# Substitutions in an antibody Fv designed against ribosomal protein uS19c

The surface covered by this antibody Fv runs from the end of a helix, through a lysine-bearing loop, to a largely nonpolar patch formed by a short helix and neighbouring strands. It belongs to small ribosomal subunit protein uS19c of Ostreococcus tauri.

Target sequence: MARSLKKGPFVADKLMKKIELLHSKGEKTVIQTWSRSSTITPIMIGHTIAVHNGREHIPVFVTDQMVGHKLGEFSPTRTFRGHVKSDKKSKR

Starting Fv: VH: QVQLVQSGAEVKKPGASVKVSCKASGYTFTSSNMHWVRQAPGQGLEWIGYILPYYGKAYYNQKFKNRVTMTRDTSTSTAYMELSRLRSEDTAVYYCARLFINNTVPAYYLDIWGQGTTLTVSS VL: DIQMTQSPSSLSASVGDRVTITCKASQSLIWNGINWLNWYQQKPGKAPKLLIYAASYLQSGVPSRFSGSGSGTDFTLTISPVQAEDFATYYCQQLNSNPYTFGAGTKLELK

Every structure and effect reported here rests on a computed model of the interface, not on measurement. Binder residues carry the prefix H: (heavy chain) or L: (light chain), and target residues have no prefix. Numbering is sequential along each chain and follows no antibody scheme. Each variant is built on and compared with the baseline, the best design up to that point.

## Variant 1: H:Y55D + L:S97K

H:Y55 in CDR-H2 rests against P42 and I43, while L:S97 in CDR-L3 only grazes G26. Replacing both with charged residues is predicted to impair binding, and the starting design remains the baseline. No reliable binding pose emerges. Aspartate is plausibly a poor partner for nonpolar proline and isoleucine, but its effect cannot be separated from that of the lysine.

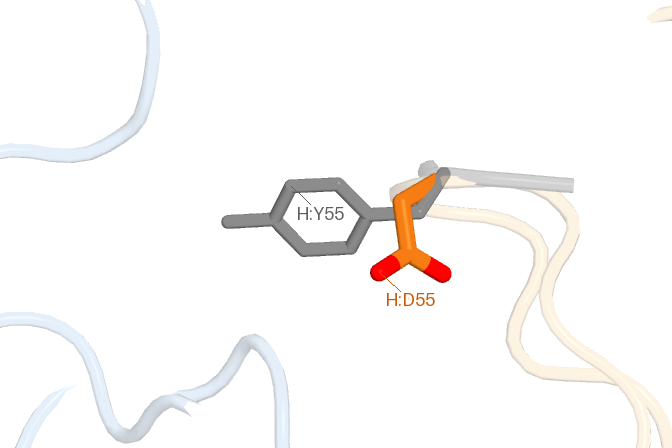
H:Y55D is shown with the old binder superposed on the new pose and no target residue drawn; in close-ups the old side chain is gray, the new one orange and target residues blue. These views use one predicted model apiece and draw its polar contacts as dashes; the description keeps to bonds found in a majority of the models.

## Variant 2: H:N103Y + L:W36E + L:Y100H

H:N103 in CDR-H3 contacts T63 and hydrogen-bonds to Q65, L:W36 in CDR-L1 lies against K28, and L:Y100 in CDR-L3 brushes G26. The variant underperforms in silico and is dropped. Its placement on the target is uncertain. Loss of the tryptophan ring beside K28 may contribute, although any of the three substitutions could be responsible.

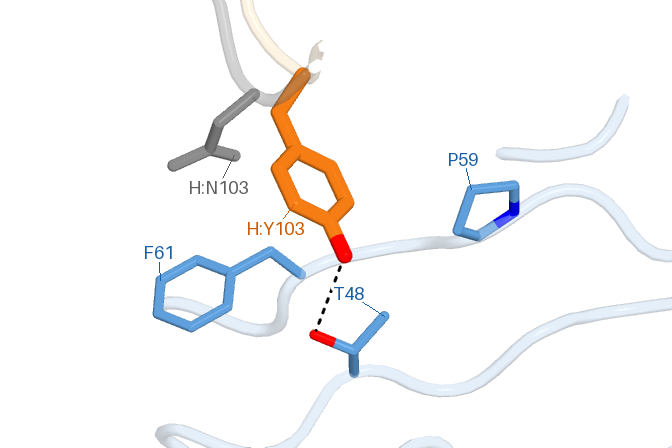
H:N103Y is shown with target T48, P59 and F61, the old binder overlaid on the new pose.

## Variant 3: H:I101V

H:I101 in CDR-H3 sits against I45, F61 and T63. Shortening it by one carbon is predicted to improve binding greatly, and H:I101V enters the baseline. Valine keeps the same partners and also meets G46. The smaller branched side chain probably lets the loop settle closer to this patch while preserving its nonpolar character.

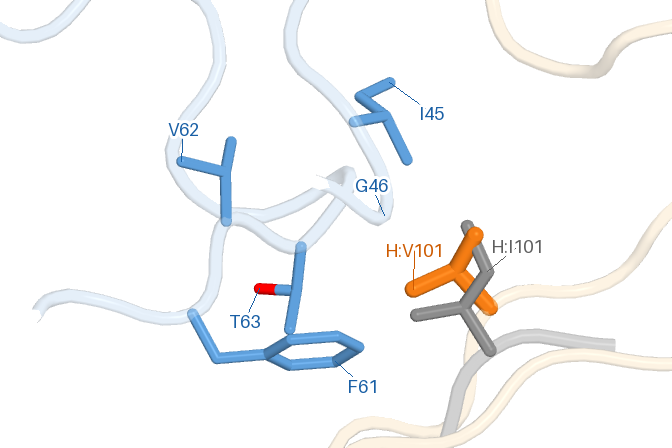
H:I101V is shown among target I45, G46, F61, V62 and T63.

## Variant 4: L:W36T

Threonine replaces the CDR-L1 tryptophan that lies against K28. The substitution is predicted to be very harmful and is not kept. The Fv no longer adopts a well-defined pose. A broad indole ring can cover the aliphatic stem of a lysine, and threonine is probably too small to do the same.

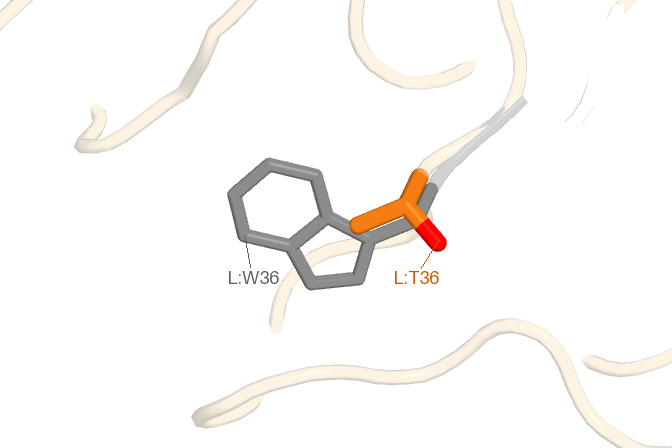
L:W36T is shown with the old binder overlaid on the new pose and no target residue drawn.

## Variant 5: H:Y108Q

H:Y108 in CDR-H3 hydrogen-bonds to K28 and leans on G46. With glutamine here, the design underperforms badly in silico, so tyrosine stays. Glutamine bonds to the G46 backbone but loses K28. Elsewhere, L:N98 loses its close fit against G26 and H:Y55 gains a hydrogen bond to K6. The new bonds apparently cannot replace a rigid ring that spans the lysine loop and the nonpolar patch.

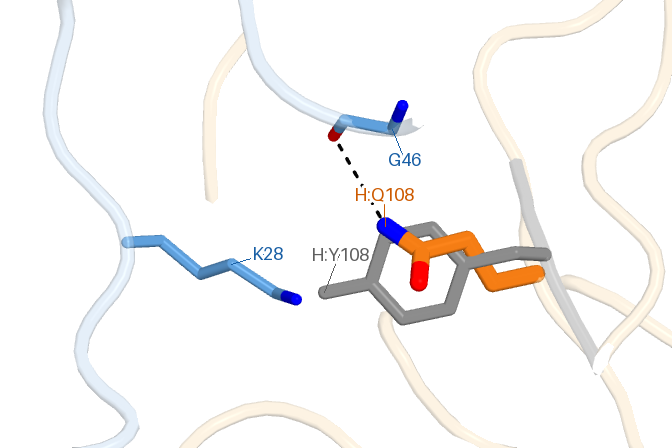
H:Y108Q is shown with target K28 and G46.

## Variant 6: H:L52Y

H:L52 in CDR-H2 touches both H23 and I43 of the target. Tyrosine at this position is predicted to impair binding severely, and the baseline is unchanged. The complex cannot be modelled with confidence. A likely explanation is that the space between these two helical residues accepts leucine but not a longer, rigid ring.

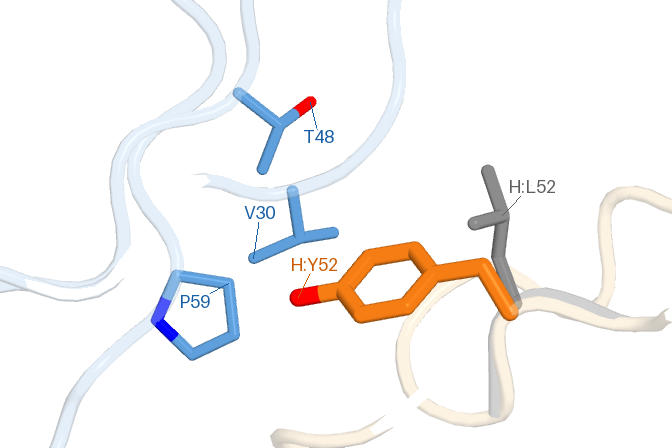
H:L52Y is shown with target V30, T48 and P59, the old binder superposed on the new pose.

## Variant 7: H:Y54M + L:L95Q + L:Y100S

H:Y54 in CDR-H2 rests on P42. In CDR-L3, L:L95 hydrogen-bonds to K28 through its own backbone and L:Y100 skims G26. Together the substitutions are predicted to be very harmful, and none is retained. There is no dependable pose to interpret. Aromatic rings pair well with proline, so removal of H:Y54 is one candidate cause, though it is not isolated here.

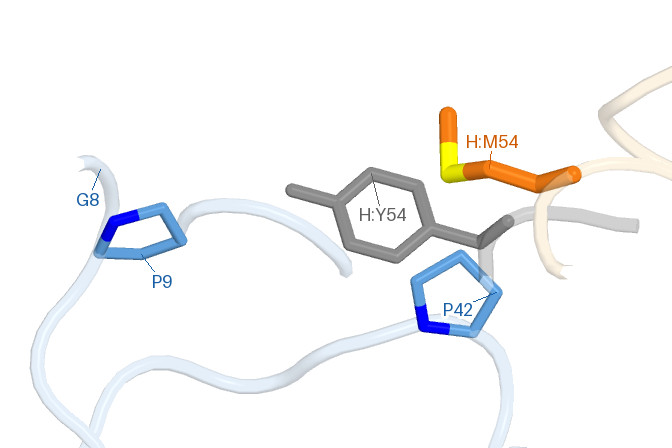
H:Y54M is shown with target G8, P9 and P42.

## Variant 8: L:Y100A

Alanine removes the ring of L:Y100, which makes only marginal contact with G26. The substitution is predicted to be harmless but brings no advantage, and the baseline keeps tyrosine. Alanine has no consistent target contact, while H:N103 comes to rest against Q65. The ring appears dispensable, which suggests that the other substitutions are the likelier causes in variants 2 and 7.

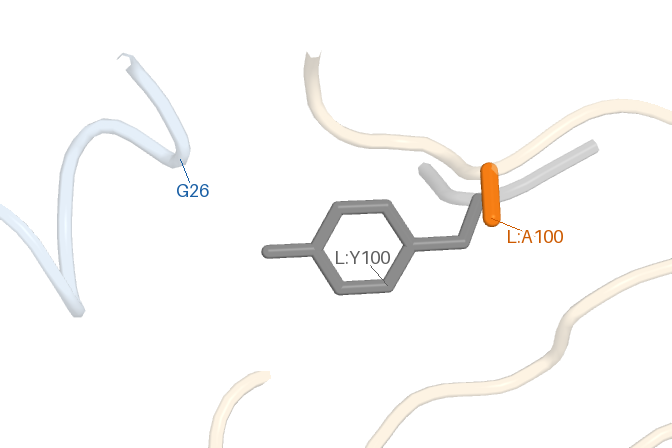
L:Y100A is shown with target G26.

## Variant 9: H:Y54W

The tyrosine on P42 becomes a larger aromatic residue. This variant underperforms by a wide margin in silico and is set aside. It has no settled position on the target. Aromatic character alone is evidently insufficient here: the indole may be too bulky, or the tyrosine hydroxyl may matter.

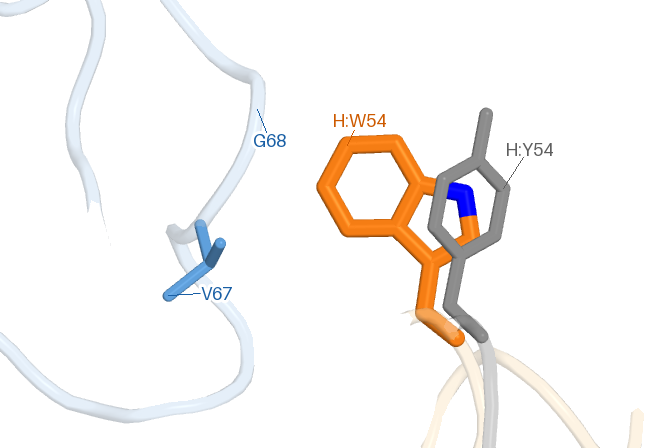
H:Y54W is shown with target V67 and G68, the old binder overlaid on the new pose.

## Variant 10: H:S31Y + H:Y108D

H:S31 in CDR-H1 just reaches I45, and H:Y108 bridges K28 and G46. The pair probably underperforms in silico, though the result is uncertain, and it is not carried forward. H:Y31 contacts P42, I45 and V67, but H:D108 hardly reaches K28 despite its complementary charge. H:V101 loses T63, and the hydrogen bonds from L:W31 to the K28 backbone and from L:N32 to T48 disappear. The added CDR-H1 contacts may partly offset the loss of H:Y108.

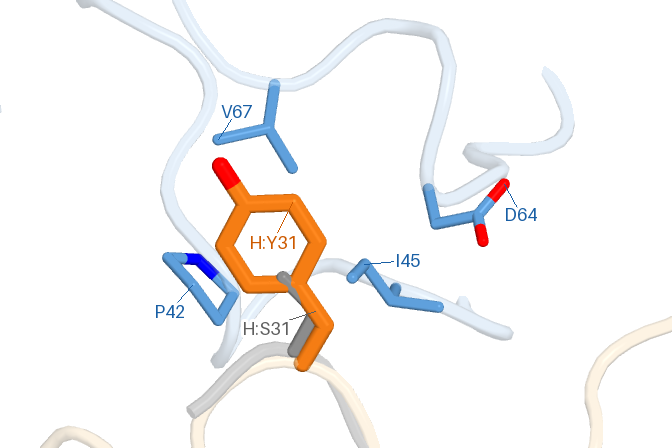
H:S31Y is shown with target P42, I45, D64 and V67.

## Variant 11: L:W31Q + L:N98Q

L:W31 in CDR-L1 hydrogen-bonds to the K28 backbone and covers K28, T29, V30 and T48. L:N98 in CDR-L3 lies against G26, with a hydrogen bond between their backbones. The double substitution is predicted to improve binding and joins the baseline.

L:Q31 retains only contact with K28, and L:Q98 touches G26 without the backbone bond. L:N32 switches its hydrogen bond from T48 to the K28 backbone, and H:Y108 now also presses against K28. A closer fit around this lysine may outweigh the lost contacts, but neither substitution can be credited alone.

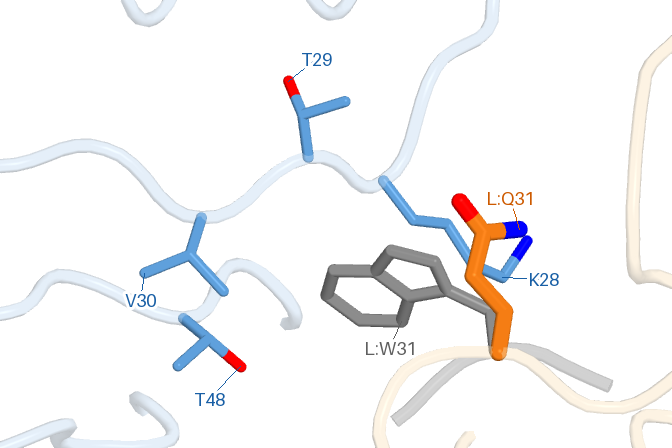
L:W31Q is shown with target K28, T29, V30 and T48.

## Variant 12: H:S31L + H:P106E + L:Q98N

In the current baseline, H:S31 hydrogen-bonds to D64, H:P106 in CDR-H3 rests on F61, and L:Q98 contacts G26. Changing all three is predicted to impair binding sharply, and the baseline stands. No trustworthy pose is obtained. Glutamate removes the backbone constraint of proline and puts a charge beside a phenyl ring, but its share of the effect is unknown.

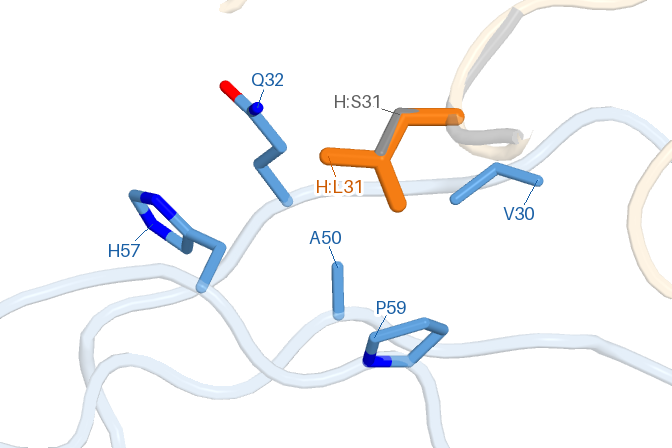
H:S31L is shown with target V30, Q32, A50, H57 and P59, the old binder superposed on the new pose.

## Variant 13: H:P106E + H:A107T

These CDR-H3 neighbours both meet F61, H:P106 closely and H:A107 only lightly. The variant performs on a par with the baseline in silico and is not adopted. Each new residue meets F61 much as its predecessor does. H:N103 takes over the T63 contact from H:V101, H:Y54 reaches target L5, and L:Q98 bonds to the backbone of target H23. In this setting, the methylene groups of glutamate may stand in for the proline ring.

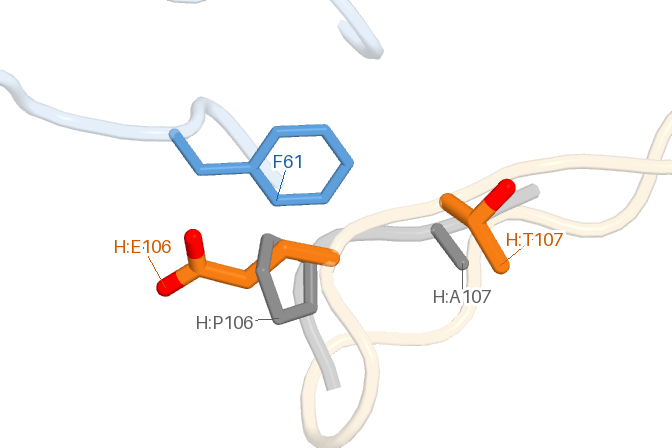
H:P106E + H:A107T is shown with target F61.

## Variant 14: H:A107T + L:Q31W + L:Q98N

H:A107 grazes F61, while L:Q31 and L:Q98, which here revert to their starting identities, contact K28 and G26 respectively. The combination is predicted to be neutral, leaving the baseline as it is. L:W31 again covers K28, T29 and V30 and bonds to the K28 backbone, L:N98 regains its backbone bond with G26, and H:Y50 settles against target H23. The K28 contacts that H:Y108 and L:N32 gain in variant 11 are lost.

These may be alternative ways of holding the same loop. The contacts do not explain why undoing variant 11 has no evident cost alongside H:A107T.

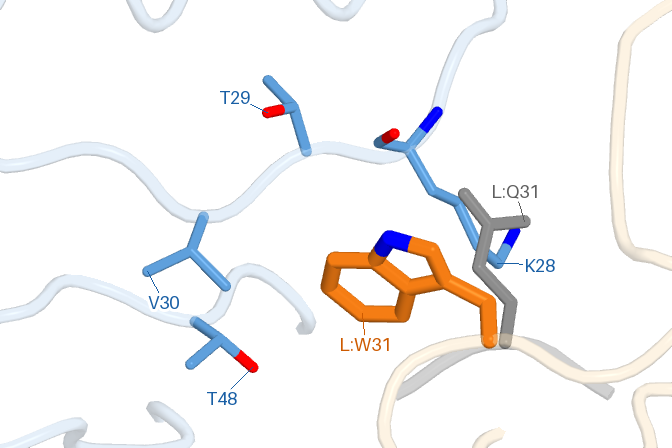
L:Q31W is shown with target K28, T29, V30 and T48.

## Variant 15: L:Q31S

The CDR-L1 glutamine that contacts K28 is shortened to serine. This variant slightly outperforms the baseline in silico and replaces it. Serine still touches K28, and L:Q98 gains a backbone-to-backbone hydrogen bond with G26. The small gain may reflect a minor adjustment of the light chain along the target loop.

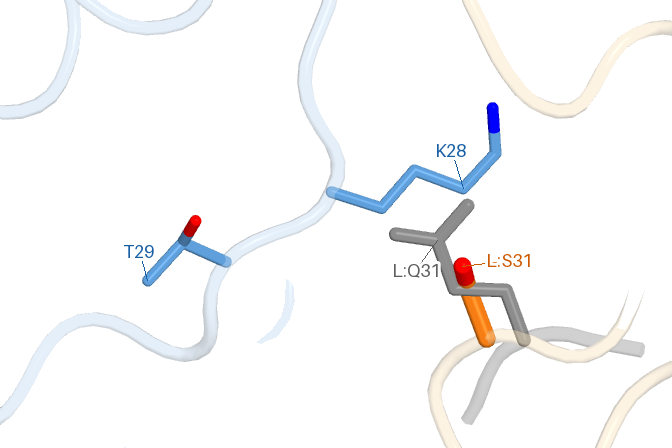
L:Q31S is shown with target K28 and T29.

## Variant 16: H:P106E

The proline resting on F61 now becomes glutamate with no accompanying substitution. The change is predicted to be strongly harmful, and proline is retained. Glutamate still contacts F61, and H:N102 and H:T104 gain hydrogen bonds to K91. However, H:Y55 loses P42, and L:Q98 trades its backbone bond with G26 for a bond to the backbone of target H23.

Removing proline may reshape CDR-H3 and shift the wider interface. Any such effect depends on context, since variant 13, which has H:T107 and L:Q31, tolerates the same glutamate.

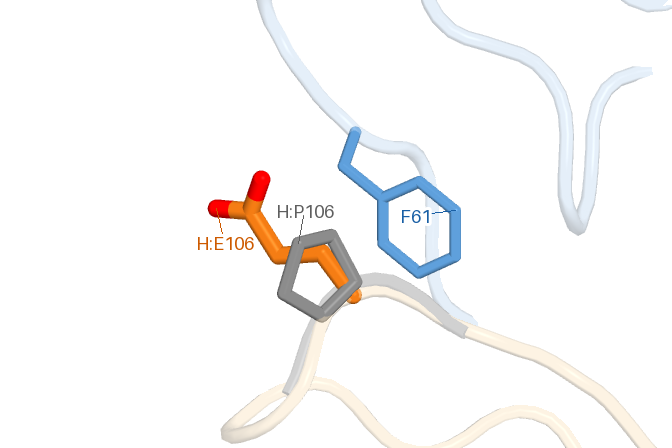
H:P106E is shown with target F61.

## Variant 17: H:Y54I

A branched aliphatic side chain replaces the tyrosine on P42. Binding is predicted to be greatly impaired, and the substitution is discarded. Isoleucine still touches P42, but neighbouring H:Y55 loses both its P42 contact and a hydrogen bond to T41. L:Q98 also loses its backbone bond with G26, while H:N103 gains a bond to T63. Together with variants 7 and 9, this suggests that the particular shape of tyrosine helps to seat CDR-H2.

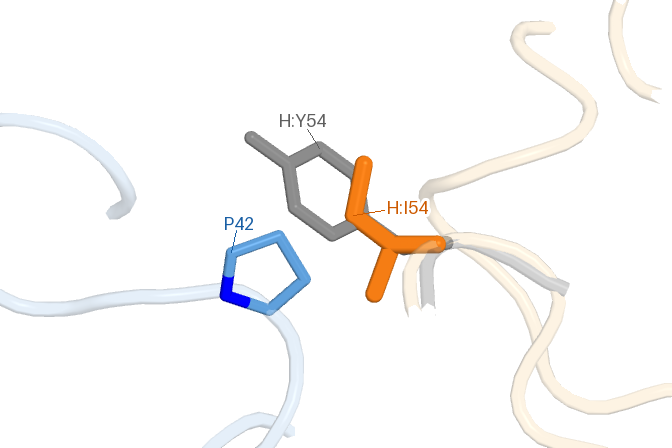
H:Y54I is shown with target P42.

## Variant 18: H:S31L + H:N103P + L:S31W

In this baseline, H:S31 makes glancing contact with I45, as does H:N103 with T63 and Q65, and L:S31 lies against K28. The three substitutions together are predicted to be helpful, and all enter the baseline.

H:L31 fits against P42, I45 and D64, while H:P103 only skims T63. L:W31 covers K28, T29 and V30 and bonds to the K28 backbone, which L:N32 releases. H:Y55 gains a bond to the I43 backbone, and H:Y108 no longer presses against K28, though their hydrogen bond persists. Broader nonpolar coverage and a stiffer CDR-H3 could both contribute. The credit cannot be divided, and variant 12 shows that H:S31L does not ensure a gain.

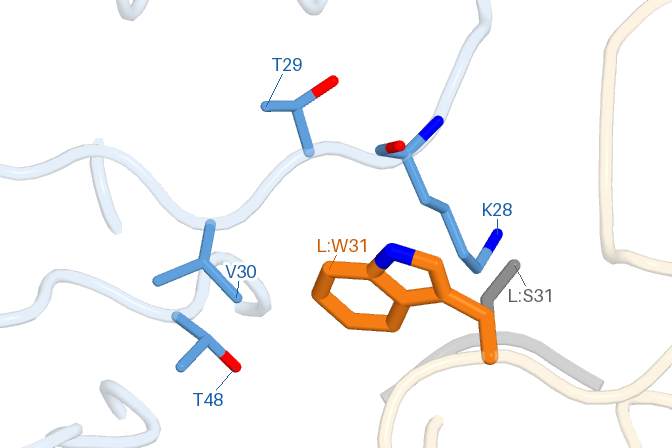
L:S31W is shown with target K28, T29, V30 and T48.

## Variant 19: L:W36N + L:S97I

L:W36 flanks K28, and L:S97 lightly brushes G26 and E27. The variant underperforms heavily in silico and is not kept. L:N36 forms a hydrogen bond to K28, H:Y108 closes against that lysine, and L:I97 only grazes G26. Hydrogen bonds are lost between L:W31 and the K28 backbone, the L:L95 backbone and K28, and H:Y55 and the I43 backbone. As in variant 4, a small polar residue seems unable to replace the indole, although L:S97I may add to the effect.

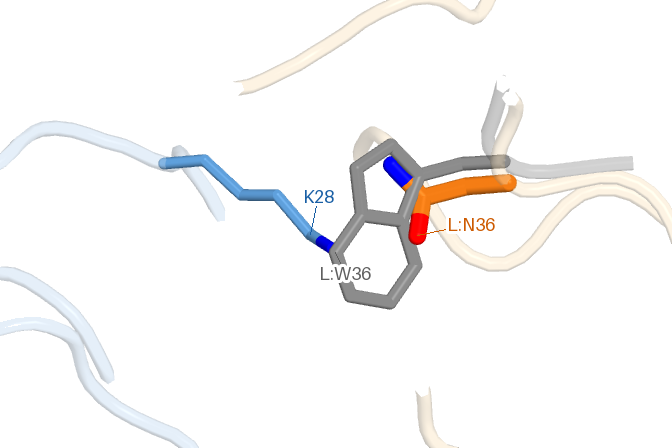
L:W36N is shown with target K28.

## The resulting design and the needs of the target

The best design is variant 18, which is predicted to bind far better than the starting Fv. Its net changes are H:S31L + H:I101V + H:N103P + L:N98Q, with L:W31 restored after passing through glutamine and serine.

Final Fv: VH: QVQLVQSGAEVKKPGASVKVSCKASGYTFTLSNMHWVRQAPGQGLEWIGYILPYYGKAYYNQKFKNRVTMTRDTSTSTAYMELSRLRSEDTAVYYCARLFVNPTVPAYYLDIWGQGTTLTVSS VL: DIQMTQSPSSLSASVGDRVTITCKASQSLIWNGINWLNWYQQKPGKAPKLLIYAASYLQSGVPSRFSGSGSGTDFTLTISPVQAEDFATYYCQQLNSQPYTFGAGTKLELK

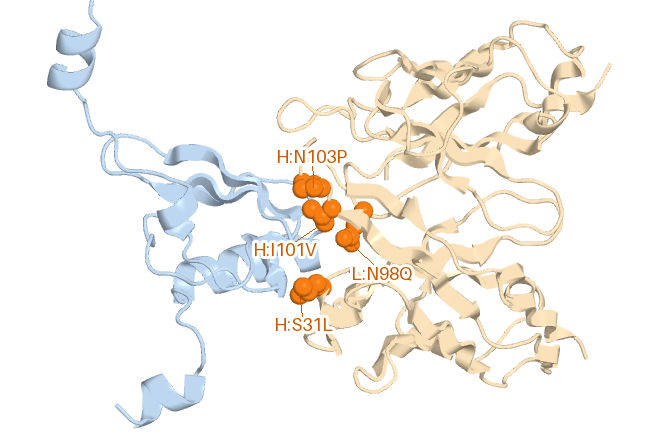
The whole final complex is shown with the target in pale blue, the binder in pale orange and the side chains that differ from the start as orange spheres.

The confidently modelled interface has two main anchors. On the patch formed by P42, I43, I45, G46 and F61, the predictions favor closely fitted, mostly nonpolar side chains. They prefer H:V101 to isoleucine, H:L52 to tyrosine, and H:Y54 to either tryptophan or isoleucine. H:P106 is the safer partner for F61, since glutamate is tolerated in only one context. H:Y55 and H:L31 extend the coverage, although the evidence for them comes from combined substitutions. Nearby, H:Y50 and H:Y59 meet the helix at target H23 but are not varied.

Around K28, the predictions favor aromatic side chains at L:W36 and H:Y108, supported by backbone hydrogen bonds from L:L95 and L:N96 to K28 and from L:Q98 to G26. There is more latitude at L:W31, where glutamine and serine also serve in suitable backgrounds, and at L:Y100, where alanine is tolerated.

Overall, the predictions favor a binder that fits the nonpolar patch snugly and surrounds the target lysine with rings. They argue against adding bulk at H:L52 or H:Y54, and against trading the rings at L:W36 and H:Y108 for smaller polar or acidic residues, even when the trade offers a new hydrogen bond or a complementary charge.